Interface chemistry of an antibody Fv designed against a DUF2624 protein

The starting design is an antibody Fv whose loops rest against a largely helical face of a DUF2624 domain-containing protein from Bacillaceae. All structures and effects on binding described here are computed, and none is measured in the laboratory.

Target sequence: MNIIMQQLINQKINSITESEFIQLAHKHGYQVTPAQTKAIFKIIKAQRIDIGNRSQIDQILERLRTETDPYIAGVVDELFEQFQHYLD

Starting design: VH: QVQLVQSGAEVKKPGSSVKVSCKASGGNLNTLYSSWVRQAPGQGLEYLGWIKPGVDLIKYNEKFKGRVTITADKSTSTAYMELSSLRSEDTAVYYCARMSLFPFVKDNNDYWGQGTMVTVSS VL: DVVMTQSPLSLPVTLGQPASISCRSSQSQKNFRRRSQYYWFQQRPGQSPRRLIYKISYRDSGVPDRFSGSGSGTDFTLKISRVEAEDVGVYYCMQFYKSRFTFGQGTKLEIK

A model of the two together, with the target as the first chain:
Amino acid sequence: MNIIMQQLINQKINSITESEFIQLAHKHGYQVTPAQTKAIFKIIKAQRIDIGNRSQIDQILERLRTETDPYIAGVVDELFEQFQHYLD
Amino acid sequence: QVQLVQSGAEVKKPGSSVKVSCKASGGNLNTLYSSWVRQAPGQGLEYLGWIKPGVDLIKYNEKFKGRVTITADKSTSTAYMELSSLRSEDTAVYYCARMSLFPFVKDNNDYWGQGTMVTVSS
Amino acid sequence: DVVMTQSPLSLPVTLGQPASISCRSSQSQKNFRRRSQYYWFQQRPGQSPRRLIYKISYRDSGVPDRFSGSGSGTDFTLKISRVEAEDVGVYYCMQFYKSRFTFGQGTKLEIK
């Protein structure tokens, strides 16, 4: 595991703004509204995220699926997988 | 609707290379992974790799590392797979596909090309 | 490397009867750093593959509800509640793990 890369990814994830999130989602082909983004941020900003903590990531995705909707959970799920790709 | 059309069948000699094209038409495929899968005669499916257009992300099956190259041309909506140093065991039908791996989106579908037979014979 | 093992490899079924296909991953369940995702594909005779199930239990668009997926850990099952003539073909499970795809060896379903 590249611990330096994990720290950089965690820093990026935990400092992401709503505007940056919308742009990132759009780059991956997803359209998310400001309202959807606020709902996402209520859940993801409730804790400091560690991309290497599988249990935490699974819990966040389940909250998104139940507290928002399956589309929103899918967008975030793919974005997490893309970040995890750099730890391989 | 959405169609993936692959280039035609090819007969190749051992040690040569083949490049198979896959042109997409219809629909918005920006959220989909561009994937390549092969199937030897009478055998199962085997994954070669994928590229996600629009972002700089690509992954190869390590079995083929160094021999497979996957590219995409956004302007023509065409993906390519090139397999080098061909061997007789590379004889197979090669499929391109577009699919979402993390779908909870509307119209949750995968799309496959018709397949391209590549025959490697001495 | 991960091996996906399907059972049975050949599945003759009477029309209207249920069918069940099992898939097992050789991946260790202990101390997983990355998530694994599981899928089912159908390939009818002479056709390209088609995805039926994603994320263990969710059907793709247009897949009949007689198809269902289930499982946990490393053991997964595809069920067809009432087999129809159009269900003839080969069924593959697939794992996505660390950006790699691994197919099972396939299960040939045919009408007896």
């Amino acid at each position: 595991m590249n611990i330096i890369m994990q720290q950089l990814i965690n820093q990026k994830i935990n400092s992401i703004t709503e505007s940056e999130f919308i742009q990132l989602a759009h780059k991956h082909g997803y359209q998310v509204t400001p309202a959807q983004t606020k709902a996402i941020f209520k859940i993801i900003k409730a804790q400091r995220i560690d991309i290497g903590n599988r249990s935490q990531i699974d819990q966040i995705l389940e909250r998104l699926r139940t507290e928002t909707d399956p589309y929103i959970a899918g967008v975030v799920d793919e974005l997490f997988e893309q970040f995890q790709h750099y730890l391989d | 609707q959405v169609q993936l059309v692959q280039s035609g069948a090819e007969v190749k000699k051992p040690g040569s290379s083949v490049k198979v094209s896959c042109k997409a038409s219809g629909g918005n495929l920006n959220t989909l992974y561009s994937s390549w899968v092969r199937q030897a005669p009478g055998q199962g499916l085997e994954y070669l790799g994928w590229i996600k257009p629009g972002v700089d992300l690509i992954k190869y099956n390590e079995k083929f590392k160094g021999r497979v190259t996957i590219t995409a041309d956004k302007s023509t909506s065409t993906a390519y797979m090139e397999l080098s140093s061909l061997r007789s065991e590379d004889t197979a039908v090669y499929y391109c596909a577009r699919m979402s791996l993390f779908p909870f989106v509307k119209d949750n579908n995968d799309y496959w090309g018709q397949g391209t037979m590549v025959t490697v014979s001495s | 490397d991960v091996v996906m093992t399907q059972s049975p490899l050949s599945l003759p079924v009477t029309l209207g009867q249920p069918a069940s296909i099992s898939c097992r991953s050789s991946q260790s369940q202990k101390n997983f750093r990355r998530r694994s995702q599981y899928y089912w594909f159908q390939q009818r005779p002479g056709q390209s593959p088609r995805r039926l199930i994603y994320k263990i239990s969710y059907r793709d668009s247009g897949v009949p509800d007689r198809f269902s997926g289930s499982g946990s850990g490393t053991d997964f099952t595809l069920k067809i509640s009432r087999v129809e003539a159009e269900d003839v073909g080969v069924y593959y499970c697939m794992q996505f793990y660390k950006s790699r795809f691994t197919f099972g060896q396939g299960t040939k379903l045919e009408i007896k």

Residues are numbered sequentially along each chain, without an antibody numbering scheme. Heavy Tyr33, Lys52 and Phe102 converge on target Glu78, while heavy Phe104 lies against target Tyr71 and Gly74. Light Arg34 forms salt bridges with target Glu81 and Asp88, and light Arg35 with target Asp77 and Glu81. This design is the initial reference, meaning the best so far, from which each new design is made and against which it is judged. Only improvements are carried forward.

If the binder takes on heavy F102T and light R33Q, its engagement with the target is predicted to be preserved. The threonine gives up the ring's contact with target Glu81 but hydrogen bonds to Glu78, perhaps in compensation. The glutamine leaves target Met1 and only grazes Gly52 and Arg54.

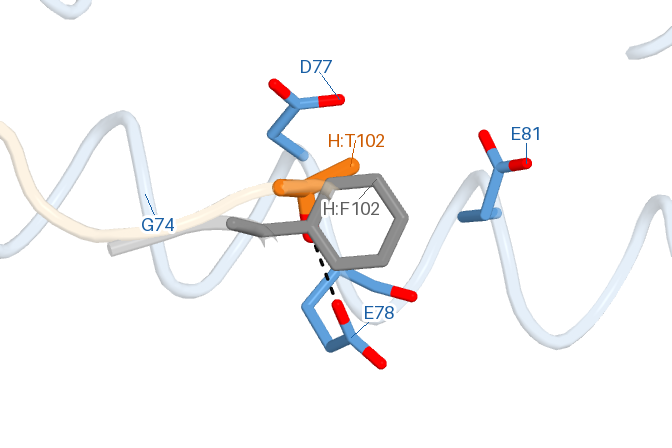
Heavy F102T, with the old side chain gray, the new one orange, and target Gly74, Asp77, Glu78 and Glu81 blue. These views use one predicted model apiece and draw its polar contacts as dashes; the text follows the consensus of the predictions, so the two can differ.

Predicted affinity after light R34G is reduced. Glycine cannot reproduce the arginine's salt bridges or its hydrogen bond to the backbone of target Gln84. That loss is the likely cause, although the variant cannot be placed reliably.

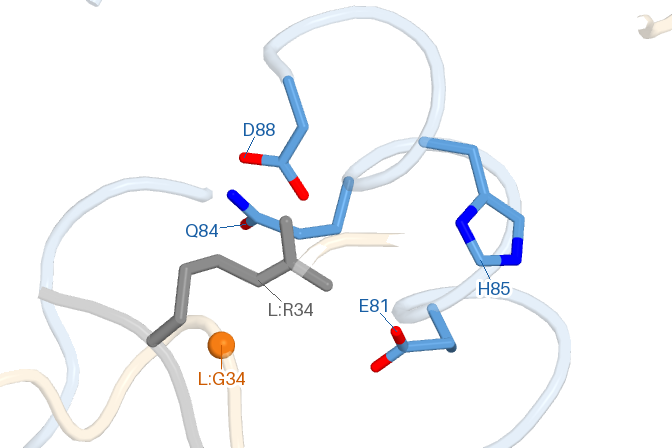
Light R34G beside target Glu81, Gln84, His85 and Asp88.

Once heavy K52T is made, the modelled interaction is severely undermined. The lysine links target Glu78 with the backbone of target His28. The new arrangement is uncertain, but threonine presumably lacks the reach and charge for this role.

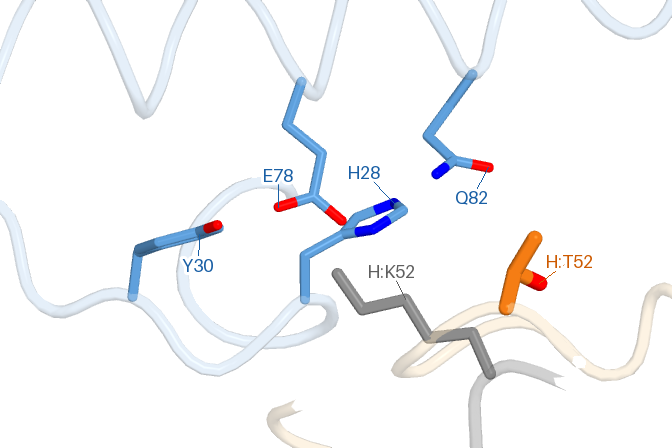
Heavy K52T laid onto the reference pose, with target His28, Tyr30, Glu78 and Gln82.

As for heavy V105I with light R34S, the design is expected to bind worse. No dependable pose emerges. The valine only brushes target Tyr71, so losing the arginine's charge pairs is the more plausible cause, though the replacements are not separated.

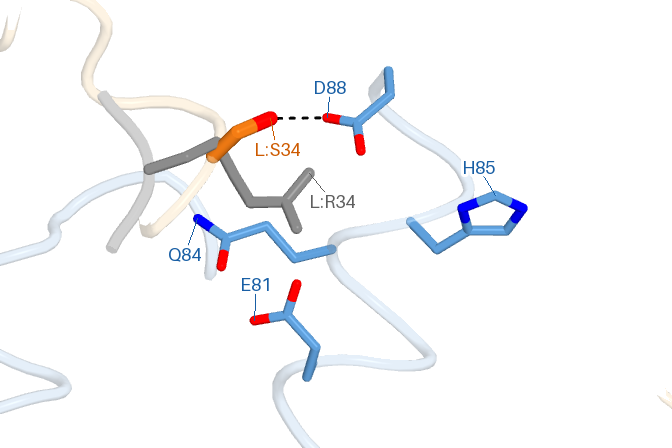
Light R34S near target Glu81, Gln84, His85 and Asp88.

In the design with heavy F102G and light R34G, the computed hold on the target is far weaker. Its geometry is unresolved. The drop exceeds that of light R34G alone, suggesting a further cost from removing the ring beside target Glu78 and Glu81, or from loosening its loop.

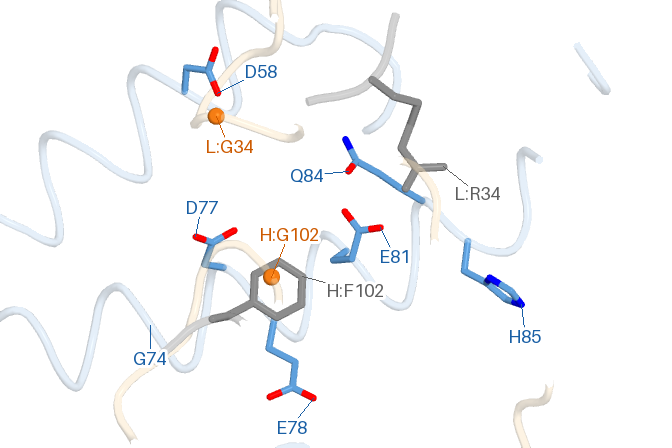
Light R34G and heavy F102G superimposed on the reference pose, with target residues including Glu78, Glu81 and Gln84.

With light Y58D and K98H, engagement is predicted to be impaired. In the reference, the tyrosine lies against and hydrogen bonds to target Arg65, and the lysine touches target Asp88. Both replacements make the binder less positive, which may suit this acidic surface poorly, but the pose is uncertain and neither can be singled out.

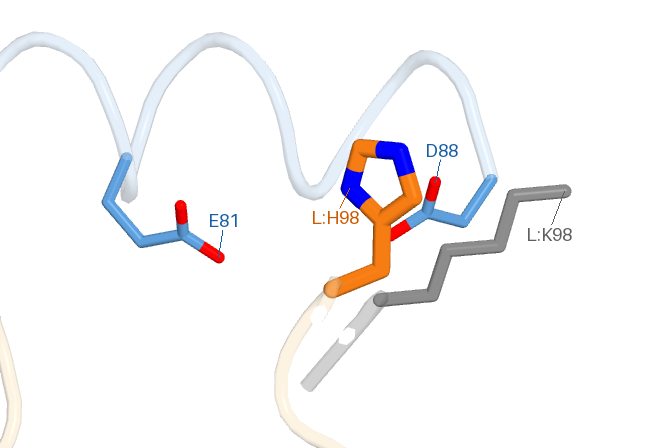
Light K98H laid onto the reference pose, with target Glu81 and Asp88.

Computed affinity after light F96Y and S99T is essentially unchanged. The tyrosine keeps the ring's contact with target Glu81 and adds a hydrogen bond, while the threonine touches target His85 without the serine's hydrogen bond. Light Arg35 also loses its salt bridge to target Glu81, so gains and losses may cancel.

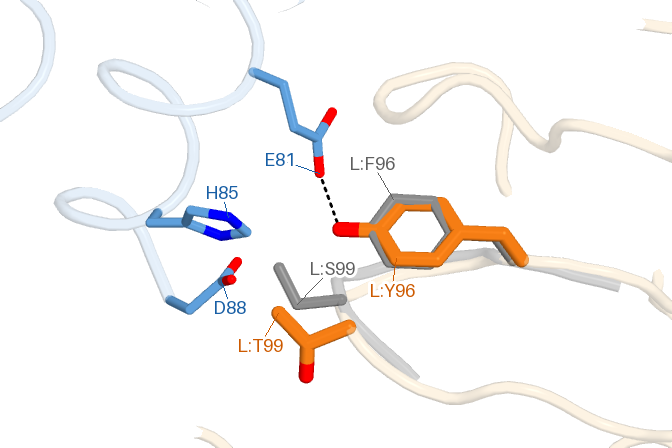
Light S99T and F96Y with target Glu81, His85 and Asp88.

Once heavy F102S is made, the predicted interaction stays about level with the reference. Like threonine, serine exchanges contact with target Glu81 for a hydrogen bond to Glu78. In this setting, a small hydroxyl side chain appears able to stand in for the ring.

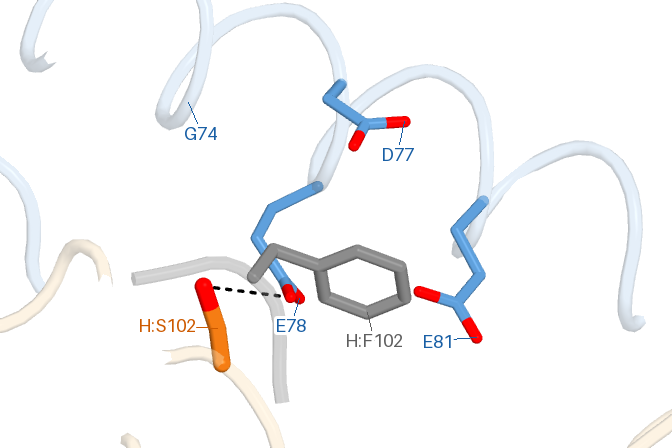
Heavy F102S with target Gly74, Asp77, Glu78 and Glu81.

As for heavy F104L, the design is predicted to bind better. Leucine retains the contacts with target Tyr71 and Gly74, adds target Tyr30, Val75 and Glu78, and hydrogen bonds to that glutamate through its own backbone. A branched side chain may settle into this partly hydrophobic patch more readily than a flat ring. Although light Arg34 and Lys55 lose salt bridges to target Glu81 and Asp77 respectively, this design becomes the reference.

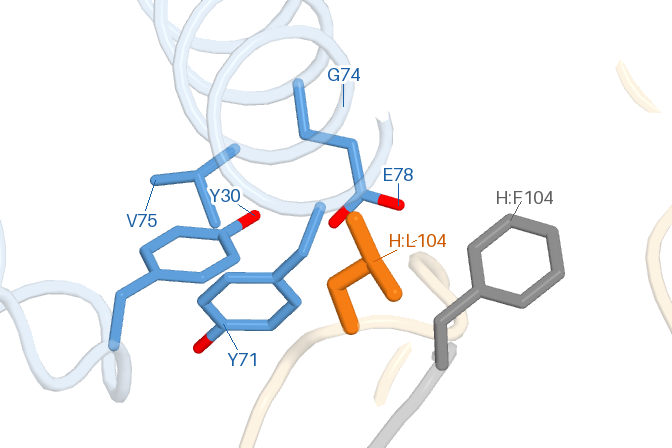
Heavy F104L, with the earlier binder laid onto the new pose, among target Tyr30, Tyr71, Gly74, Val75 and Glu78.

In the light F96S design, the modelled hold is far weaker. The reference phenylalanine now rests against target His85. The variant has no trustworthy placement, but the earlier tolerance of tyrosine suggests that this position needs aromatic bulk.

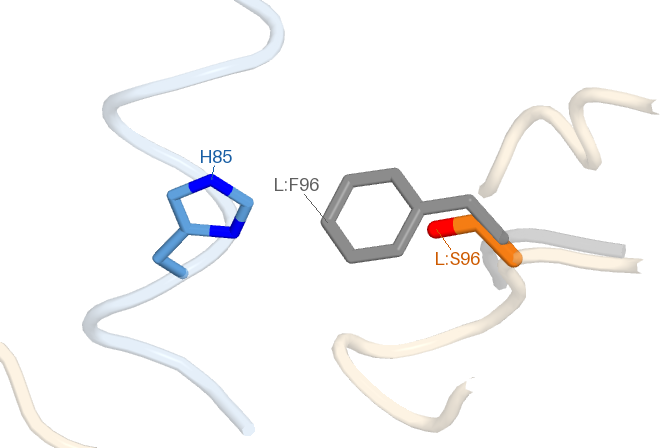
Light F96S superimposed on the reference pose beside target His85.

If the binder takes on heavy G54A and light F32S, its engagement is predicted to be enhanced. The alanine, like the glycine, only skims target Lys27. The serine makes no persistent contact, whereas the phenylalanine's backbone hydrogen bonds to target Arg54. These contacts do not explain the gain, and both replacements enter the reference together.

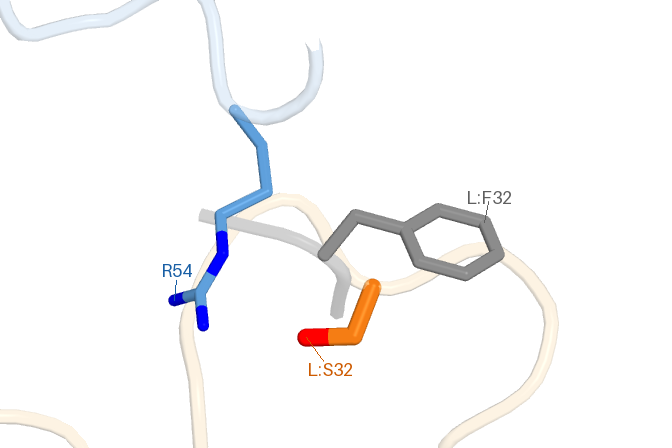
Light F32S beside target Arg54.

Expected affinity after heavy V55I is about the same. Isoleucine sits against target Lys27 and His28 just as valine does. Heavy Lys52 loses its salt bridge to target Glu78, possibly offset by contacts that heavy Pro103 and Leu104 gain with that residue.

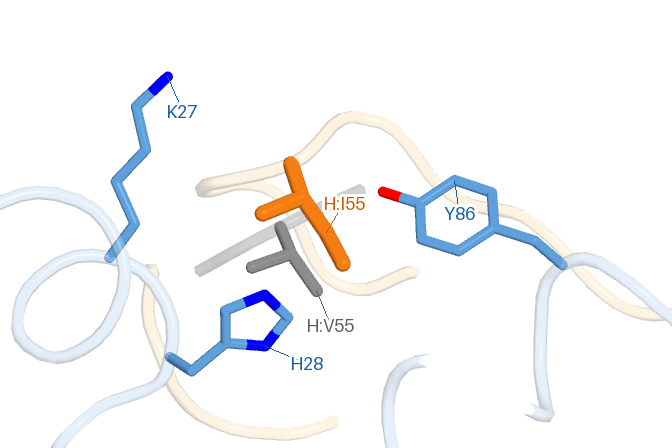
Heavy V55I with target Lys27, His28 and Tyr86.

Once light Q37R and D60A are made, the modelled interaction is strengthened. Where the glutamine has no lasting partner, arginine forms salt bridges with target Asp77 and Glu81, and light Arg34 takes over from light Arg35 in pairing with that glutamate. Light position 60 has no stable contact before or after. The new charge pairs are the likelier explanation, though removing an aspartate could also help, and both replacements join the reference.

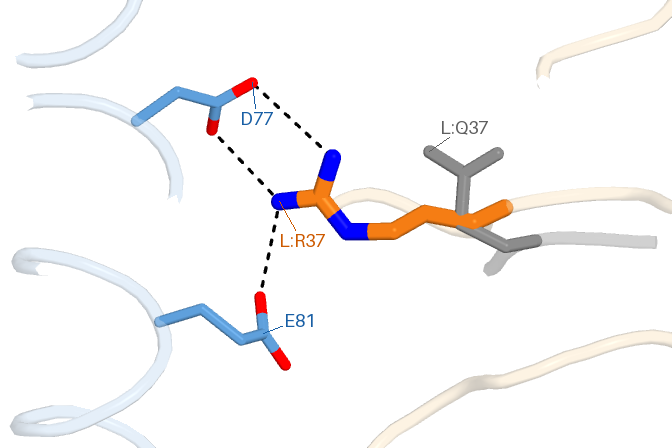
Light Q37R with target Asp77 and Glu81.

As for heavy V55I with heavy F102S, the design is predicted to bind far worse. The isoleucine keeps target Lys27 and His28, but the serine scarcely reaches target Tyr30 and Glu78, and the ring's packing against Glu78 and Glu81 is gone. Each replacement is neutral in an earlier design, so either their combination or the changed background appears to matter.

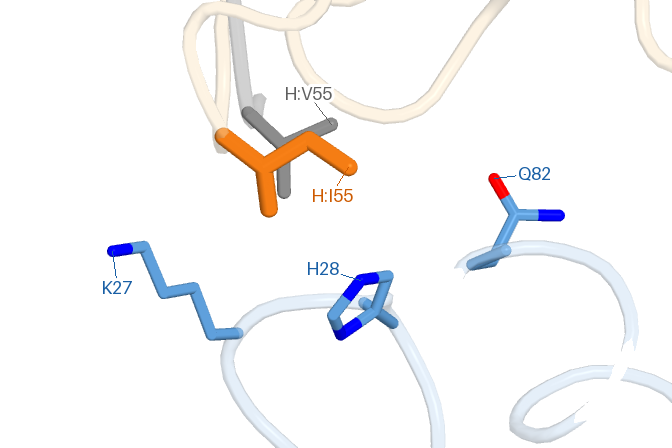
Heavy V55I with target Lys27, His28 and Gln82.

In the design combining heavy F102S and light R34G, the computed hold is much weaker. The serine hydrogen bonds to target Glu78 in place of the ring's packing, while the glycine loses the arginine's contacts with target Arg54, Glu81, Gln84 and Asp88. The binder shifts, plausibly because both chains lose support.

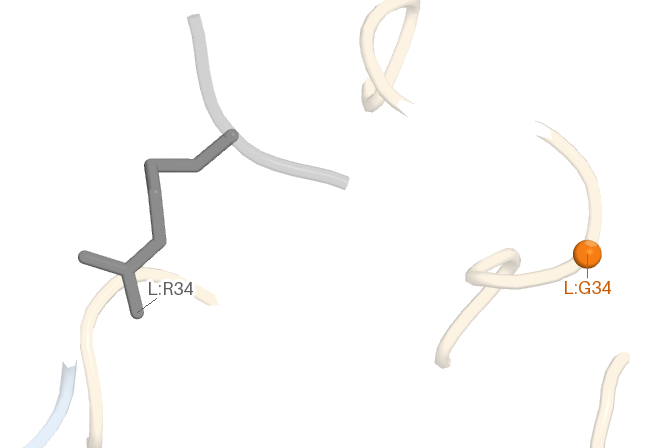
Light R34G, with the earlier binder laid onto the new pose and no target residue near enough to draw.

If the binder takes on heavy F102S alone, its engagement is predicted to be greatly impaired. Serine again hydrogen bonds to target Glu78, but the binder moves and heavy Lys52 loses its salt bridge there. This replacement could therefore account for much of the two preceding losses. The ring, dispensable in the starting design, now seems to steady the pose.

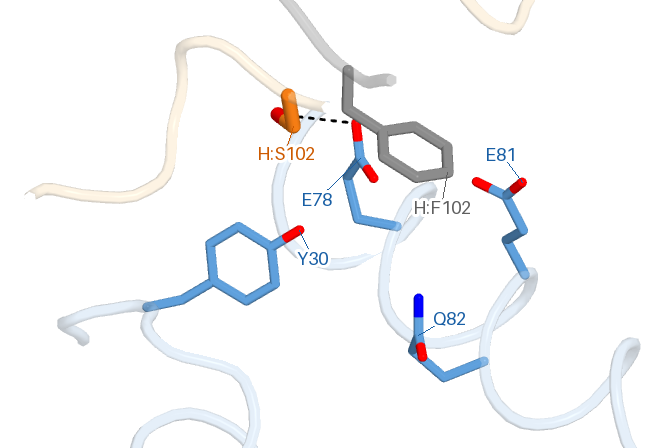
Heavy F102S with target Tyr30, Glu78, Glu81 and Gln82.

Predicted affinity after heavy T31N and light R34G is reduced. The asparagine preserves the threonine's contacts with target His28 and Gly29, whereas the glycine forfeits the salt bridges to target Glu81 and Asp88. Given its earlier effect alone, light R34G is the probable cause.

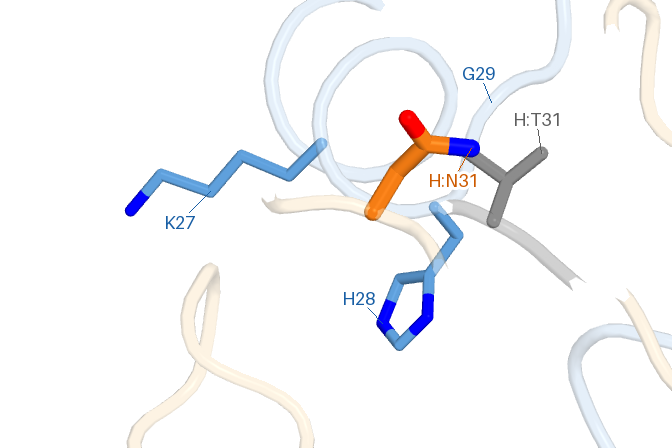
Heavy T31N with target Lys27, His28 and Gly29.

Once heavy K52H and A54Q are made, the modelled interaction is severely undermined. Histidine, shorter and mostly uncharged, is unlikely to match the lysine's bonds to target His28, Glu78 and Gln82. Glutamine adds bulk where alanine just meets target Lys27. With both changed and the pose in doubt, their shares remain unknown.

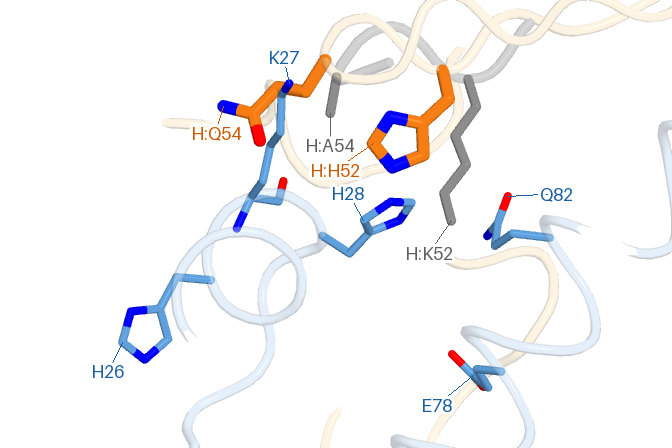
Heavy K52H and A54Q with target His26, Lys27, His28, Glu78 and Gln82.

The best design overall carries heavy G54A and F104L with light F32S, Q37R and D60A. It is predicted to bind far better than the start, through a confidently modelled interface.

Its sequence: VH: QVQLVQSGAEVKKPGSSVKVSCKASGGNLNTLYSSWVRQAPGQGLEYLGWIKPAVDLIKYNEKFKGRVTITADKSTSTAYMELSSLRSEDTAVYYCARMSLFPLVKDNNDYWGQGTMVTVSS VL: DVVMTQSPLSLPVTLGQPASISCRSSQSQKNSRRRSRYYWFQQRPGQSPRRLIYKISYRASGVPDRFSGSGSGTDFTLKISRVEAEDVGVYYCMQFYKSRFTFGQGTKLEIK

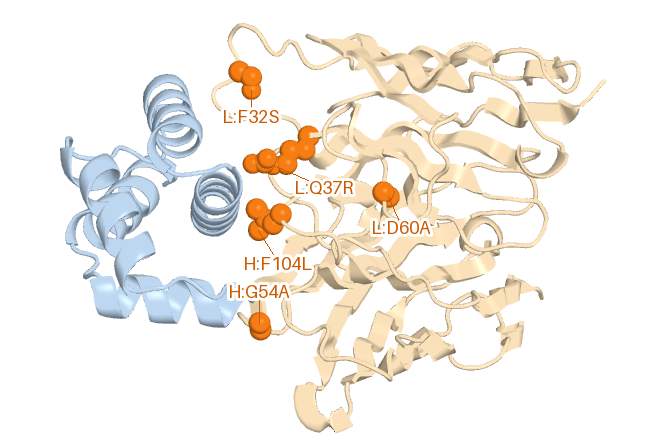
The final complex, with the target pale blue, the binder pale orange, and side chains that differ from the start as orange spheres.

The predictions favor long, positive side chains facing this target's acidic residues: heavy Lys52 at target Glu78, light Arg34 at target Glu81 and Asp88, and probably light Arg37 at target Asp77 and Glu81. Around these charges they favor leucine at heavy 104, against target Tyr30, Tyr71 and Gly74, and aromatic rings at heavy 102 and light 96, against target Glu78, Glu81 and His85. Heavy Ala54 and light Ser32 are supported only as a pair. The predictions disfavor shortening heavy Lys52 or light Arg34 and stripping either ring from the improved interface, and they caution that a replacement tolerated in one design can be costly once other positions change.